Q: What is the target, and where does the binder sit?

The target, a DUF1311 domain-containing protein from Pseudomonas or one domain of it: MRKPLLATLFTSLLWSTVAPAEPTYIEKMTGLPAICSIDAIEQQTKVWGAERKYGEGSKPWSEAFHHRLDVVRVCVDDAKSKGKALYKAETDRLPQLKSELANMYVSWLGYLDHLIDDDRDAYLRVYEHSANQLKAQIDSM

The starting nanobody: EVQLVESGGGLVQTGDSLRLSCAASGSDSPISVMAWFRQAPGKQRELVARVNLDGETKYADFAKVRFTISRDTAKQTVYLQMSSLRPEDTAVYYCAVWYSLHIYWGQGTQVTVSS

A: The site is mostly helical, spanning target residues E27 to R52 plus Y111, L124, Y127 and E128, with P23 in a loop. Numbering is sequential along each chain. The structures are modeled, so every effect on binding is a prediction, not a measurement.

Q: Does replacing I with T at binder position 103 improve on the starting design?

A: No, predicted binding drops. In CDR3, I103 grazes target I41, whereas the smaller, polar threonine makes no lasting contact. Binder L101 also loses target P33, A34 and Y111 while gaining E128, suggesting a disturbed loop.

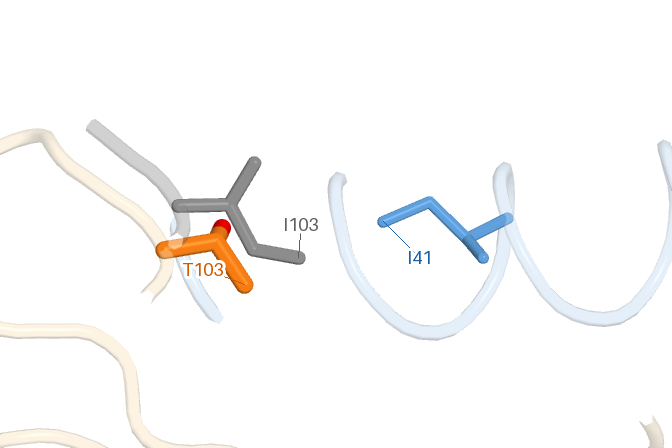
I to T at position 103 near target I41, with the old side chain gray, the new one orange and target residues blue. Throughout, dashed lines are the polar contacts of just the one model drawn; the text goes by what most predictions agree on, which may be fewer bonds.

Q: How would L to F at position 101 change the interaction?

A: It likely wouldn't, by prediction. This CDR3 leucine nestles among target T30, P33, A34, Y111, L124 and Y127. Phenylalanine gives up P33, A34 and Y111 for E128 and A131, apparently an even trade, though some contacts elsewhere lapse.

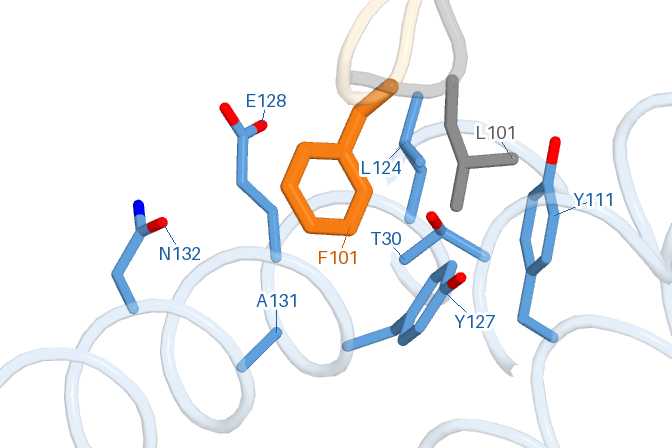
L to F at position 101, with target T30, Y111, L124, Y127, E128 and A131.

Q: What about V to Y at position 33 with S to K at position 100?

A: The predicted interaction is greatly diminished. Tyrosine keeps the CDR1 valine's contacts with target A34, I35 and I38 and adds G31, but binder N52 loses target I35. Lysine, like serine, only skims the target. Crowding at 33 is plausible, but this mutant cannot separate the replacements.

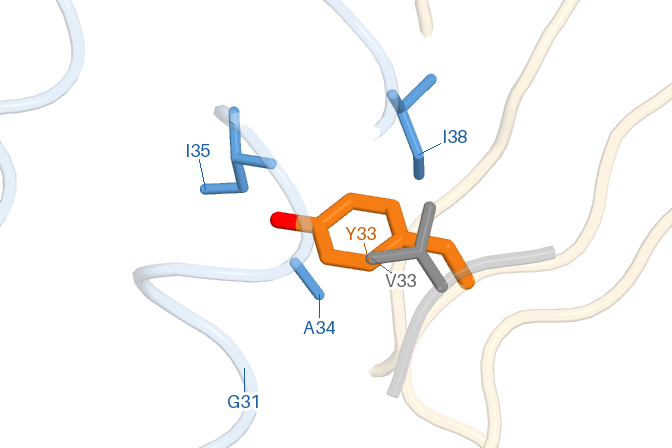
V to Y at position 33, with target G31, A34, I35 and I38.

Q: Evaluate K to R at position 58: better, worse or equivalent?

A: Equivalent, as modeled. Both side chains form salt bridges from CDR2 to target D39 and E42, so either positive charge seems to serve.

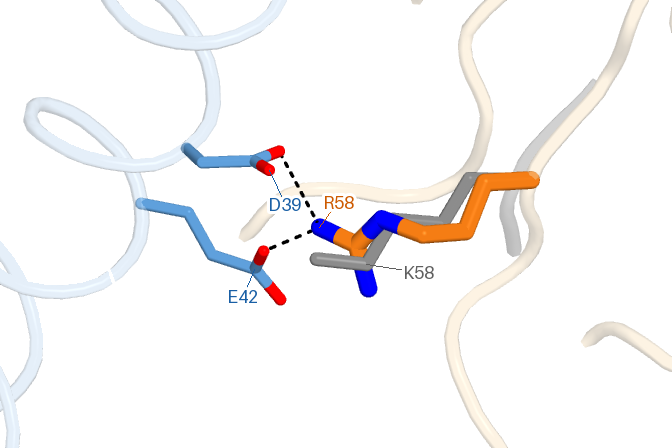
K to R at position 58, with target D39 and E42.

Q: Is V to F at position 33 stronger than the incumbent, still the starting design?

A: No, it is predicted to be far weaker. Phenylalanine meets target A34, I35 and I38 as valine does, but binder N52 again loses target I35. The spot appears too tight for a ring, even without tyrosine's hydroxyl.

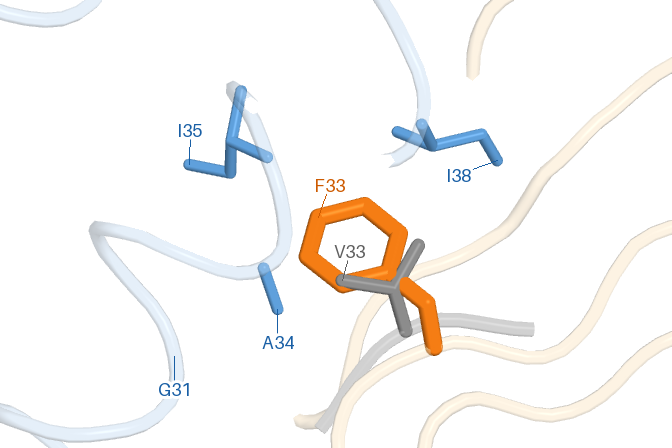
V to F at position 33, with target G31, A34, I35 and I38.

Q: How does P to L at position 30 affect the favorability of binding?

A: It goes up in the prediction, making this mutant the incumbent. Proline rests against target E27. Leucine keeps that contact, reaches target P23 and adds a backbone hydrogen bond to E27, which binder S29 now touches too. Removing proline's ring frees a backbone NH and may let CDR1 settle closer.

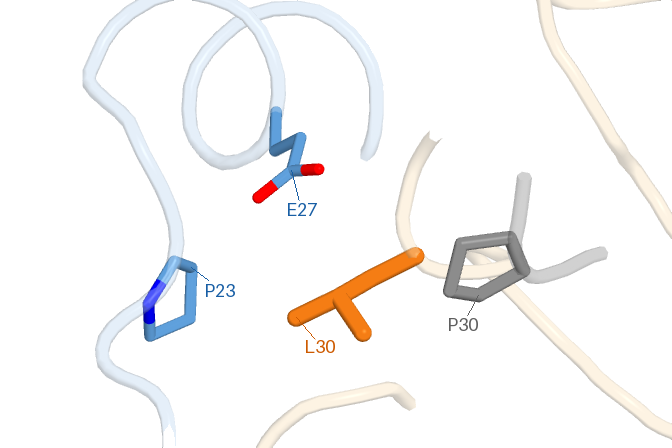
P to L at position 30, with target P23 and E27.

Q: Does S to R at position 100 bind better or worse than that incumbent?

A: Better; predicted binding improves, and R100 is carried forward with L30. Both serine and arginine merely brush target T30, L124 and E128, while binder Q44 gains target G49. Attraction to the acidic E128 is conceivable, but the contacts don't explain the gain.

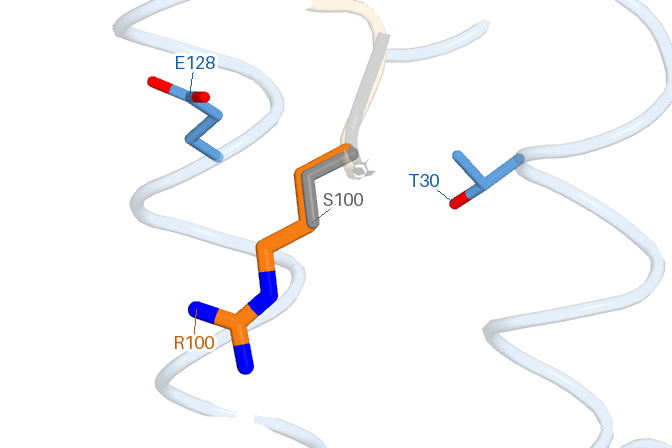
S to R at position 100, with target T30 and E128.

Q: How would S to R at position 32 change the interaction?

A: It is expected to weaken it severely. This CDR1 serine lightly touches target T30, G31 and A34, and arginine cannot be placed reliably. There may be too little room against the helix.

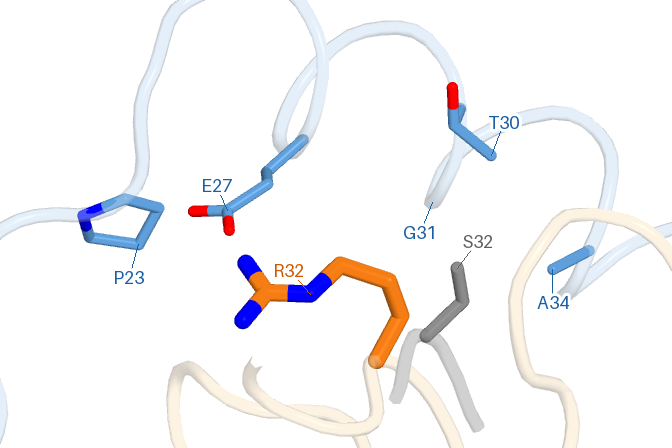
S to R at position 32, with target E27, T30, G31 and A34.

Q: How does L to I at position 101 alter the interaction?

A: It is sharply diminished in the model. Isoleucine keeps target L124 and Y127 and adds E128, but loses T30, P33, A34 and Y111. Binder W98 also loses its hydrogen bond to target S37 and its contact with I41. Leucine and phenylalanine both branch farther from the backbone and both reach T30, so shape probably matters beyond hydrophobicity.

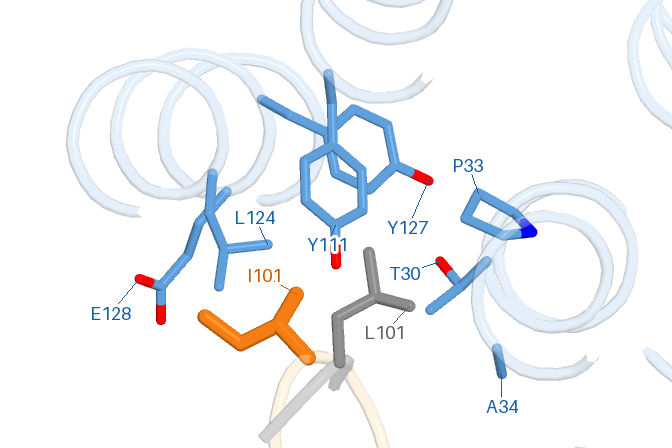
L to I at position 101, with target T30, P33, A34, Y111, L124 and Y127.

Q: Is L to S at position 53 better, worse or equivalent?

A: Computationally, equivalent. Serine drops the CDR2 leucine's contact with target P23, and some contacts elsewhere fade, including binder V33 with target I35. Leucine apparently contributes little here.

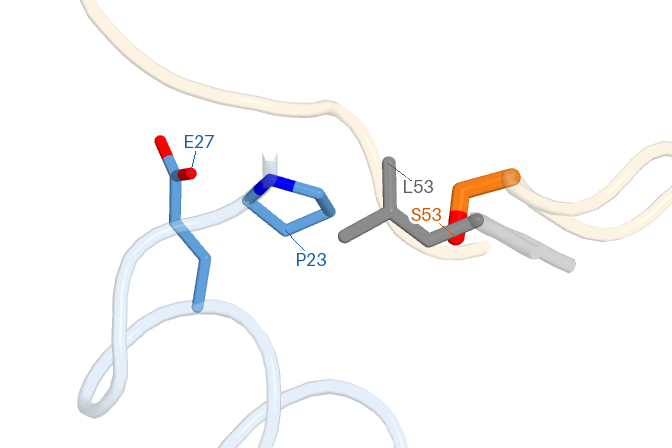
L to S at position 53, with target P23 and E27.

Q: Does S to R at position 29 with R to I at position 50 make a stronger binder?

A: No, a far weaker one is predicted. In the incumbent, S29 touches target E27, while R50 in CDR2 lies against target I38 and forms a salt bridge with D39. Neither new residue has a dependable placement. Isoleucine cannot pair with D39, but either replacement could be responsible.

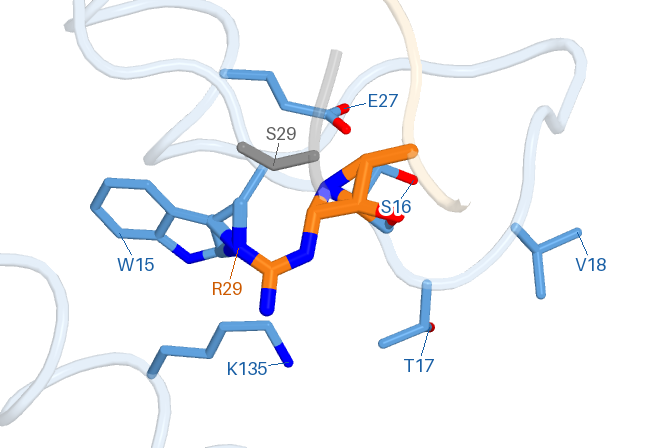
S to R at position 29, with target W15, S16, T17, V18, E27 and K135.

Q: What does R to Y at position 50 do to the favorability of binding?

A: It is essentially unaffected in the prediction. Tyrosine still leans on target I38 and substitutes a hydrogen bond for the salt bridge to D39. A positive charge therefore seems dispensable when both roles are filled.

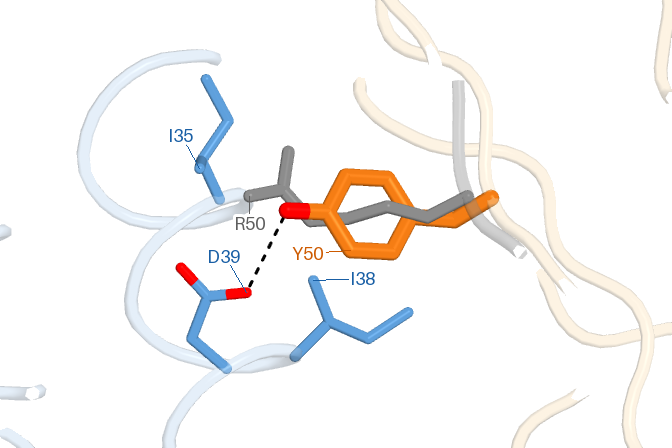
R to Y at position 50, with target I35, I38 and D39.

Q: Is binding better or worse with L to F at position 53 and H to R at position 102?

A: Better, as predicted, and both join L30 and R100 in the incumbent. Phenylalanine extends leucine's contact with target P23 to K28, G31 and I35. Arginine stays against target L124 and turns histidine's hydrogen bond with E128 into a salt bridge, though binder K58 loses target D39. Broader packing and charge pairing could each help; neither replacement is tested alone.

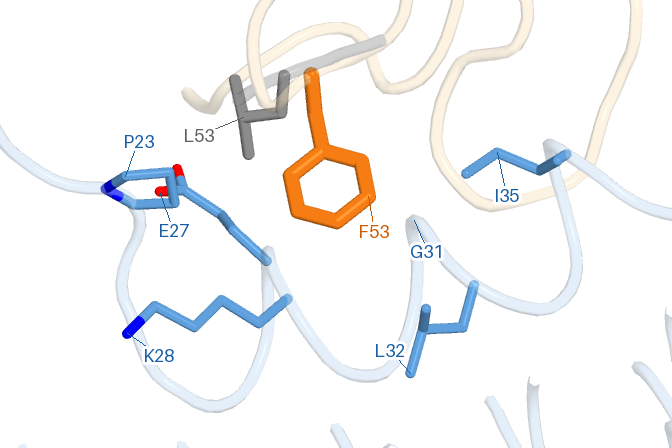
L to F at position 53, with target P23, K28, G31 and I35.

Q: How would S to K at position 32 with R to K at position 50 change things?

A: They are expected to weaken binding greatly. The model cannot settle either lysine, leaving S32's light contacts and R50's salt bridge to target D39 without clear successors. The earlier arginine result makes position 32 a suspect, without clearing position 50.

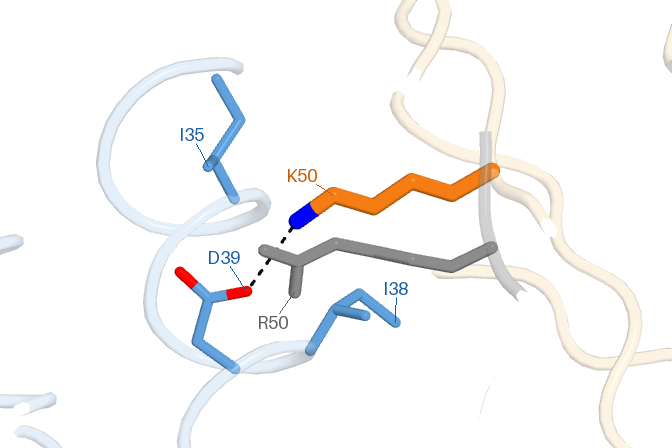
R to K at position 50, with target I35, I38 and D39.

Q: How does S to H at position 32 alter the interaction?

A: The computed interaction is much diminished. Histidine presses on target T30, G31 and A34, which serine only grazes, and hydrogen-bonds to E27's backbone. Binder K58 regains target D39. However, binder L30 loses target P23 and its own hydrogen bond to E27, and binder F53 loses target K28. The added bulk seems to displace useful neighbors.

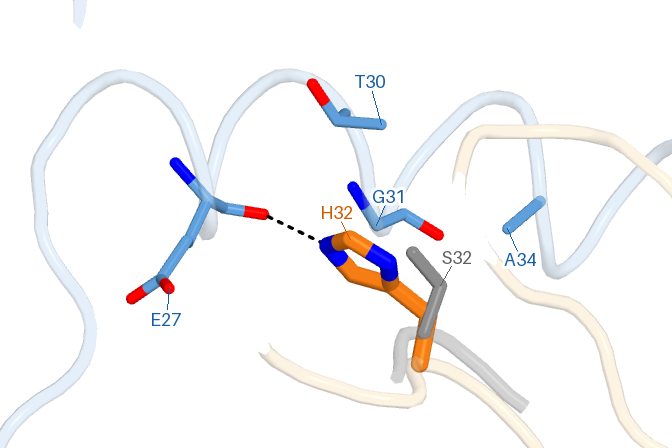
S to H at position 32, with target E27, T30, G31 and A34.

Q: Evaluate A to W at position 35 together with F to Y at position 53.

A: A far worse binder, by prediction. Alanine just reaches target I38, whereas tryptophan contacts A34, I35 and I38. Tyrosine keeps target P23 and K28 but loses G31 and I35. The whole binder shifts, with its L30 leaving target E27 for E22. Tryptophan may act as a wedge, though tyrosine's share is unknown.

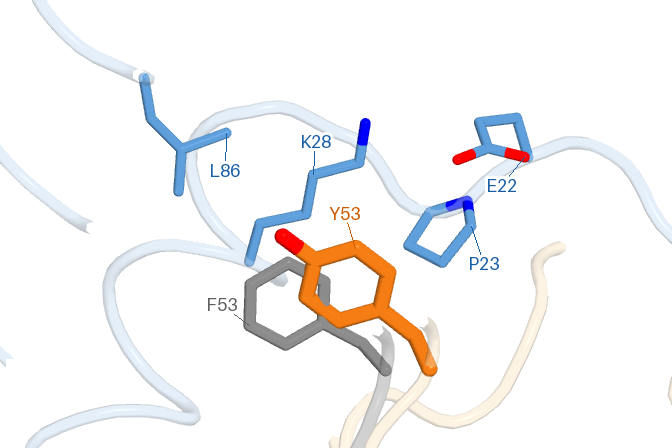
F to Y at position 53, with the old binder laid onto the new pose and target E22, P23, K28 and L86.

Q: Which design comes out best overall?

A: The one with P to L at position 30, L to F at 53, S to R at 100 and H to R at 102. It is predicted to bind far better than the start, with a confidently modeled interface.

Its sequence: EVQLVESGGGLVQTGDSLRLSCAASGSDSLISVMAWFRQAPGKQRELVARVNFDGETKYADFAKVRFTISRDTAKQTVYLQMSSLRPEDTAVYYCAVWYRLRIYWGQGTQVTVSS

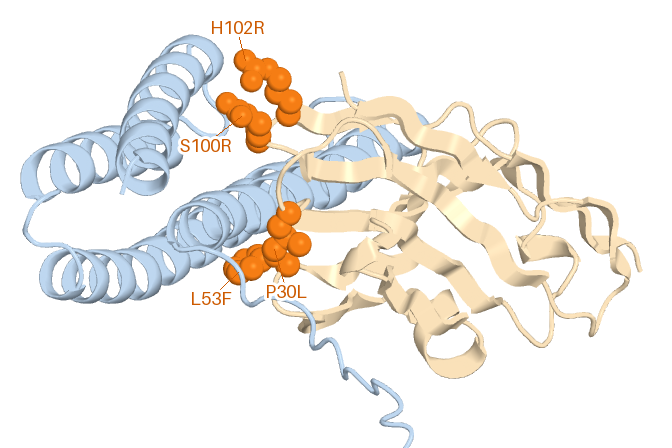
The final complex, with the target pale blue, the binder pale orange and side chains that differ from the start as orange spheres.

Q: What does this target want from a binder?

A: The predictions favor hydrophobic cover for target A34, I35, I38 and I41, supplied by binder V33, F37, W98 and I103. Binder L101 fits beside target Y111, L124 and Y127, with phenylalanine tolerated. Leucine at 30 suits target P23 and E27.

Around the target's acidic residues, they favor arginine or tyrosine at 50 for D39, lysine or arginine at 58 for E42, and arginine at 100 near E128. F53 and R102 are favored as a pair.

They disfavor bulk at 32, aromatic rings at 33, isoleucine at 101, threonine at 103, and W35 combined with Y53. Extra contacts seem of little use when they dislodge the neighboring residues.